Minibinder variants against the ribonuclease P protein component

Target: ribonuclease P protein component from Verrucomicrobiota

Target sequence: MRLSRKHSMTQRSQFHGVRKNGRSKAGRFLILSTLEDEALPHPMVGFITTRKVGKAHDRNLLRRRFRAILQRHGDELANPRRYLVTIPRRGAADASFAELEKDWLKQARRLGLLDSE

Starting binder: FEGWSKEEILAEAERIAKELEKVKHGLSSDAQSIFNDAISLISQIKSIIDKDVKEAAELLQEASDLFQGLMELIEWNAKEAALDKLNQ

All structures were predicted, and every effect on binding was judged from those models rather than measured.

Variant 1. L73F replaced a leucine in binder helix 3 that lightly touched target S24, I31 and I87. It ranked lower than the start, which remained the parent, the best design so far. The binder could not be placed reliably, perhaps because the ring was too bulky for this spot against the target's strands.

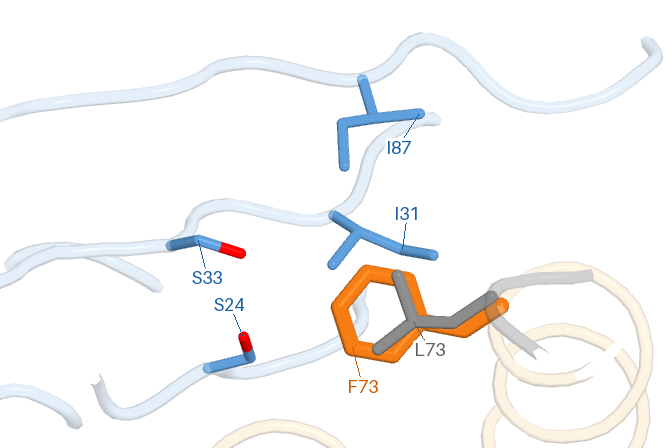
L73F, with the old side chain in gray, the new one in orange, and target S24, I31 and I87 in blue. In every panel, a dashed line is a polar contact in that particular model; some don't hold up in repeat predictions, and the text doesn't count them.

Variant 2. W76I changed a helix 3 tryptophan that rested against target I48. This was a far better predicted binder and became the parent. I76 contacted both target I48 and T50, and binder E80 gained a backbone hydrogen bond with target R12. The compact, branched side chain probably fitted this patch better than the broad indole.

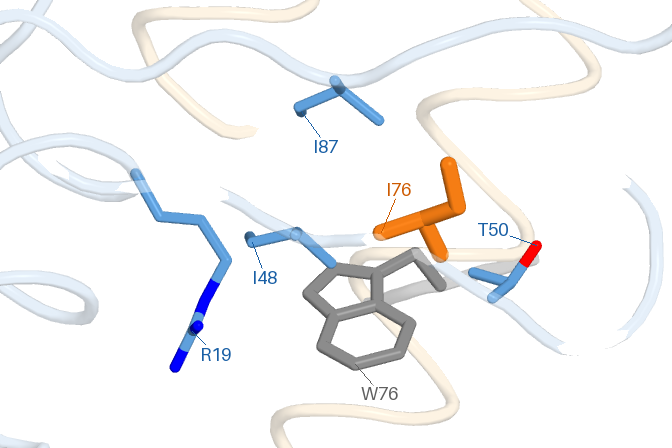
W76I beside target R19, I48, T50 and I87.

Variant 3. L66E put an acid in place of a helix 3 leucine lying against target A26. The modelled interaction got stronger, and the replacement was kept. E66 retained that contact, hydrogen-bonded to the A26 backbone and formed a salt bridge with target R110, while binder E62 gained one with target K106. A negative charge seemed to suit this basic stretch of target helix.

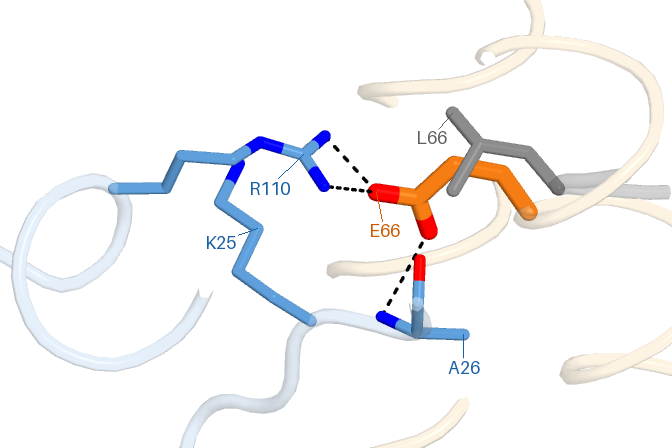
L66E with target K25, A26 and R110.

Variant 4. I34A/Q68M altered a helix 2 isoleucine that covered target S24 and A26, and a helix 3 glutamine hydrogen-bonded to target R89. The pair ranked far below the parent and was dropped. A34 only grazed S24, and M68 hardly reached R89. Despite small gains elsewhere, binder D84 also lost its salt bridge with target R19. Lost packing, lost hydrogen bonding or both could have been responsible.

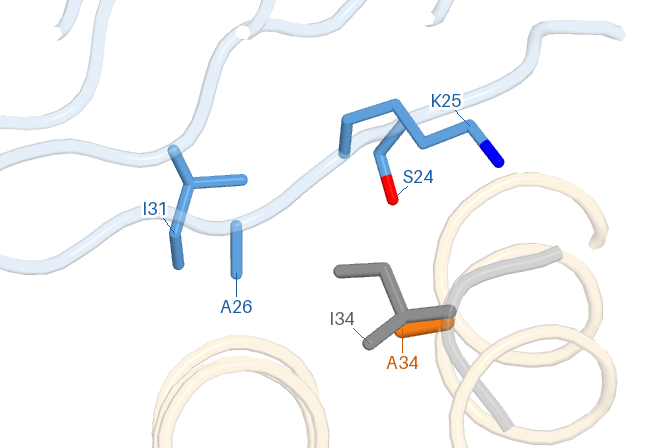
I34A near target S24, K25, A26 and I31.

Variant 5. I34D placed an acid at the same binder position, over target S24 and A26. It was expected to hurt binding severely, so I34 stayed. No dependable pose emerged. Burying a charge where a hydrophobic side chain had covered the target strand was the likely cost.

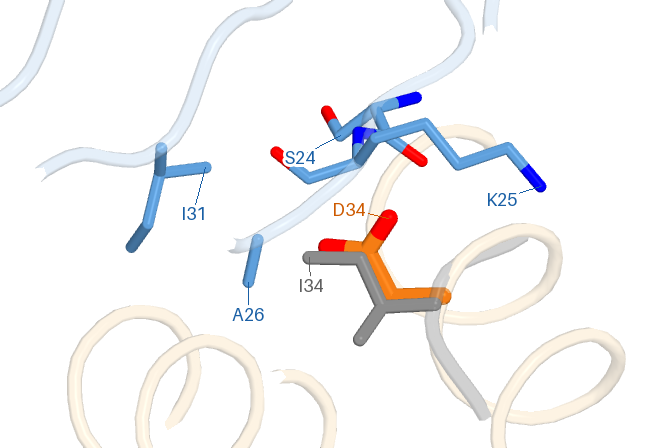
I34D overlaid on the parent's pose, with target S24, K25, A26 and I31.

Variant 6. S33L/I76Y changed binder S33, which contacted target R23 and hydrogen-bonded to the target S24 backbone, and binder I76, which met target T50. The result was a far poorer predicted binder and was set aside. L33 lay against target R23 and K25 without the hydrogen bond, and Y76 touched target I48 instead of T50. Binder S29 lost its backbone bond to target R19, and binder E62 its salt bridge to target K106. Either larger side chain might have shifted the fit.

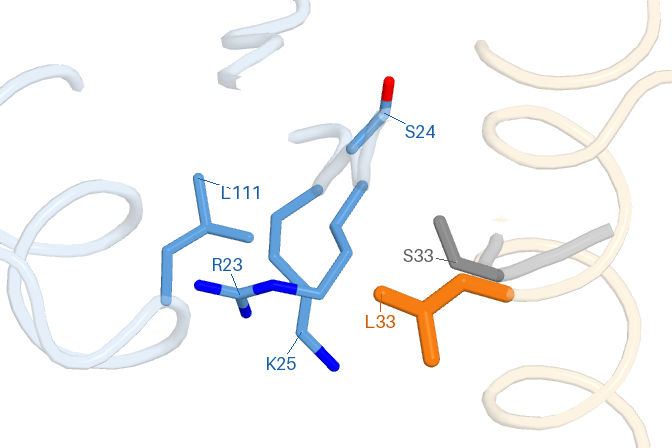
S33L alongside target R23, S24 and K25.

Variant 7. D30E/D84I replaced two binder aspartates: D30 in helix 2 shared backbone hydrogen bonds with target R19 and G22, and D84 in helix 3 formed salt bridges with target R12 and R19. The variant ranked far lower, leaving the parent in place. Its pose was uncertain. Isoleucine cannot form salt bridges, and the longer glutamate may have crowded the backbone pairing, but the effects could not be separated.

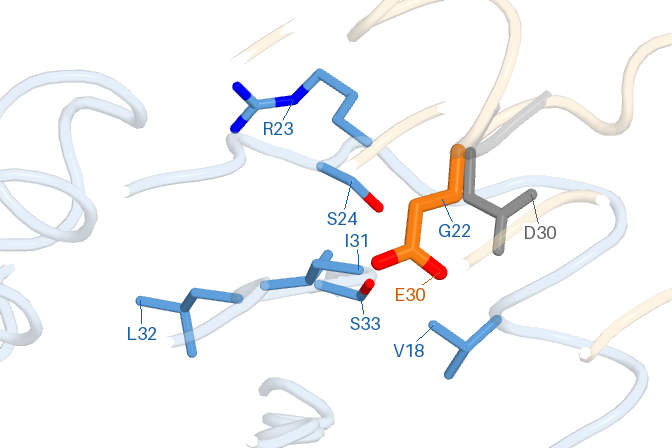
D30E superimposed on the parent's pose, near target V18, G22, R23 and S24.

Variant 8. D37G/A81E removed a helix 2 acid paired with target K25 and R110, and added one at a helix 3 position with no consistent target contact. Together they were expected to help binding, and both were carried forward. G37 only brushed K25, while E81 formed a salt bridge with target K20. The new pairing may have outweighed those lost, although neither replacement was tried alone.

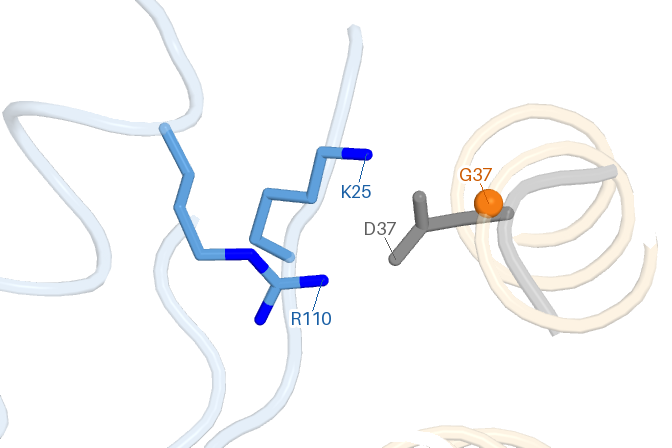
D37G with target K25 and R110.

Variant 9. D30T/L41H changed binder D30, backbone-bonded to target R19 and G22, and binder L41, in marginal contact with target R110. Predicted binding was about the same, and the parent was retained. T30 kept hydrogen bonds to R19 and G22 and also touched target V18, R23 and S24, while H41 stayed peripheral. Binder E66 lost its hydrogen bond to target A26, possibly offsetting the added packing.

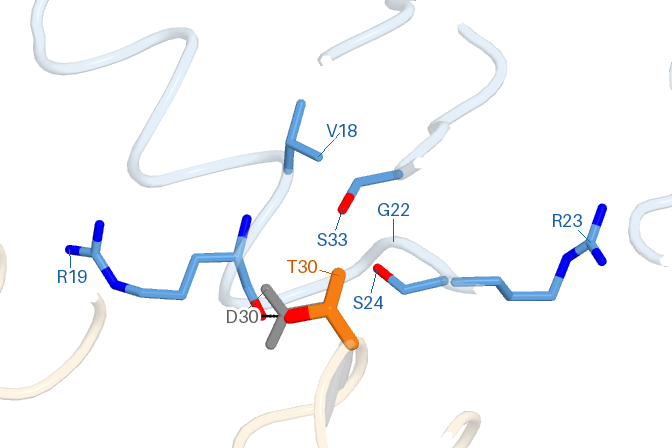
D30T among target V18, R19, G22, R23 and S24.

Variant 10. G69Y added a large ring at a helix 3 glycine that lay just within reach of target A26, I31 and R89. It was expected to be a much weaker binder and was not kept. The prediction settled on no reliable arrangement. Glycine probably let the helix approach the target closely, leaving no room for tyrosine.

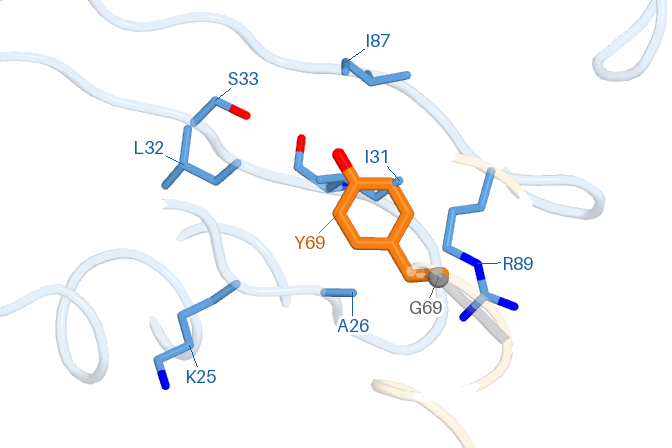
G69Y laid onto the parent's pose, with target A26, I31, I87 and R89.

Variant 11. S28N replaced a binder loop serine resting against target R19. It ranked about level with the parent and was not adopted. N28 kept that contact and added a hydrogen bond to target K20, which may have been worth little in competition with water.

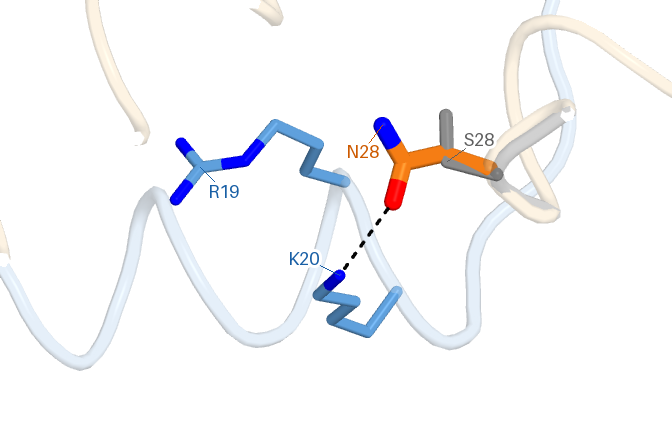
S28N next to target R19 and K20.

Variant 12. D30N removed the charge from the binder residue whose backbone paired with target R19 and G22. The modelled interaction was essentially unchanged, so D30 stayed. N30 preserved both bonds and added a backbone hydrogen bond with target S24. This suggested that backbone geometry mattered more here than charge.

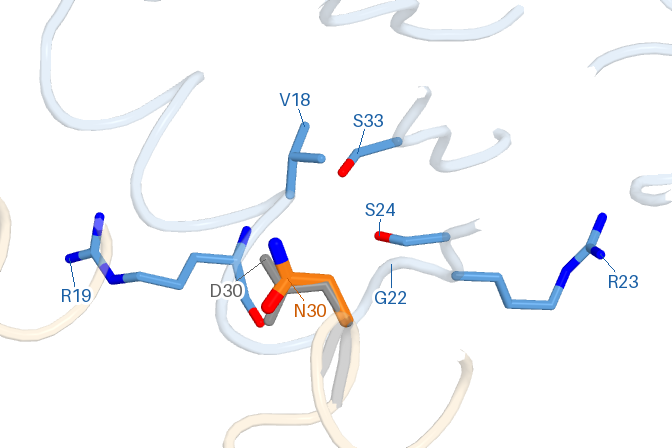
D30N with target V18, R19, G22, R23 and S24.

Variant 13. S47A altered a helix 2 serine with no persistent target contact. The ranking hardly moved, and the parent stood. A47 made no lasting contact either, as would be expected away from the interface.

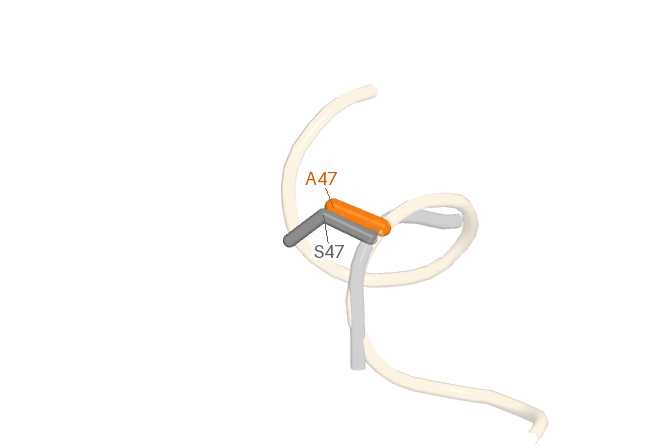
S47A, with no target residue near enough to draw.

Variant 14. S29W/E81R changed binder S29, which hydrogen-bonded to the backbones of target R19 and G22 and touched target K20 and N21, and binder E81, the salt-bridge partner of K20. The modelled interaction got much weaker, and both were discarded. W29 still touched K20 and N21 but made neither hydrogen bond, and R81 found no stable partner. The lost bonds and a positive charge near K20 could each have contributed.

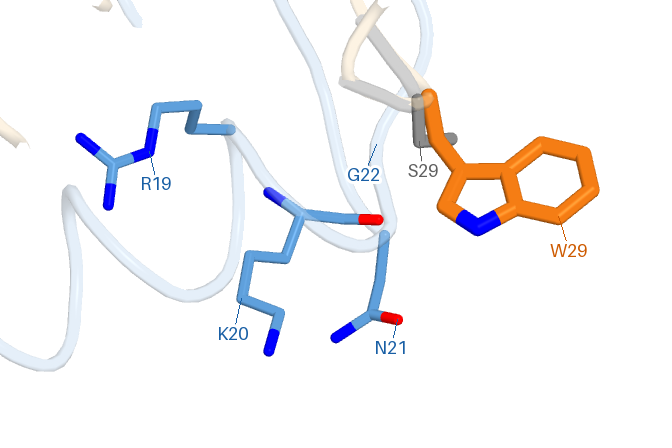
S29W beside target R19, K20, N21 and G22.

Variant 15. E66W/I76Y placed aromatics at binder E66, which bonded to target A26 and R110, and binder I76, which sat against target I48 and T50. This far poorer predicted binder did not replace the parent. W66 kept the A26 hydrogen bond and lay against target K25 and R110, but the salt bridge was gone. Y76 again missed T50, as tryptophan had, consistent with a poor fit for rings there, though its share of the loss was unknown.

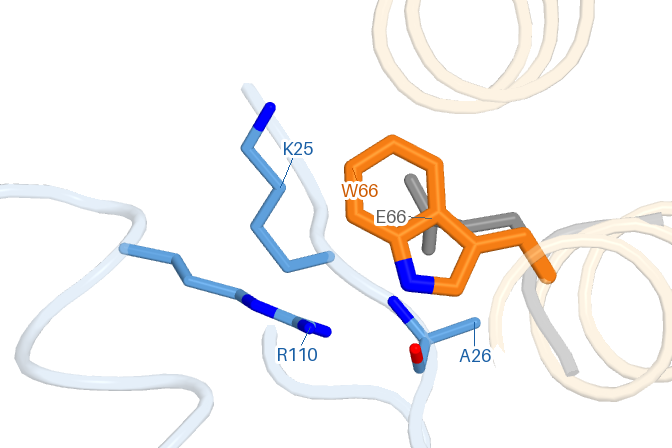
E66W near target K25, A26 and R110.

Variant 16. E72W/E80Q neutralized two helix 3 glutamates that formed salt bridges with target R89 and R12, respectively. The pair was expected to hurt binding greatly and was dropped. No trustworthy pose was obtained, so the missing charges and the bulk of tryptophan both remained possible causes.

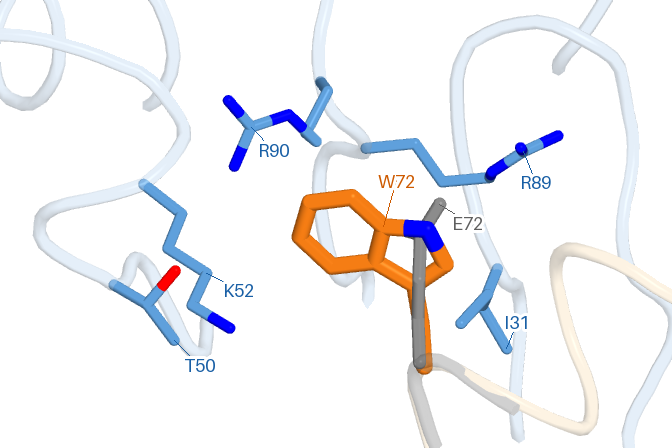
E72W overlaid on the parent's pose, with target T50, K52, R89 and R90.

The best design overall was L66E/W76I/D37G/A81E, a far better predicted binder than the start, with a confidently modelled interface.

Its sequence: FEGWSKEEILAEAERIAKELEKVKHGLSSDAQSIFNGAISLISQIKSIIDKDVKEAAELLQEASDEFQGLMELIEINAKEEALDKLNQ

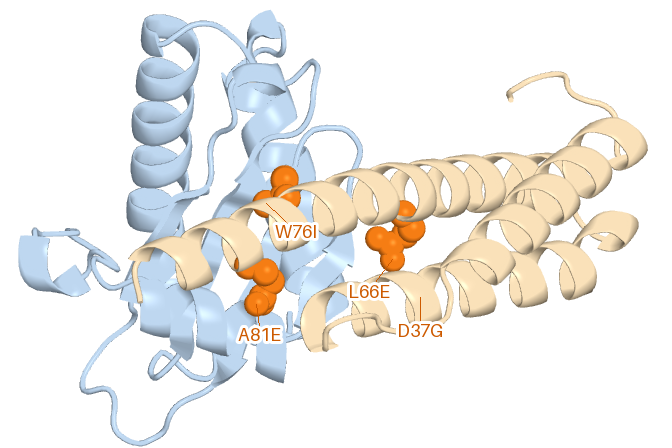
The whole final complex, with the target in pale blue, the binder in pale orange and the side chains that differ from the start as orange spheres.

The predictions favored an acidic face on binder helix 3 opposite the target's basic residues. Binder E62, E66, E72, E75, E80 and E81 paired with target K106, R110, R89, K52, R12 and K20, respectively, and binder D84 with target R12 and R19. Among these, only the benefit of E66 was isolated. For packing, the models favored isoleucine at binder position 76, against target I48 and T50, and at position 34, over target S24 to A26.

In binder helix 2, small polar residues at 29, 30 and 33 supplied hydrogen bonds to the target backbone. Position 30 tolerated asparagine, and threonine alongside L41H, while the replacements at 28 and 47 made little difference. The predictions argued against an acid at binder position 34 and large rings at 69, 73 and 76. Less certainly, since these came in pairs, they also disfavored enlarging binder residues 29, 30 or 33 and removing the helix 3 acids.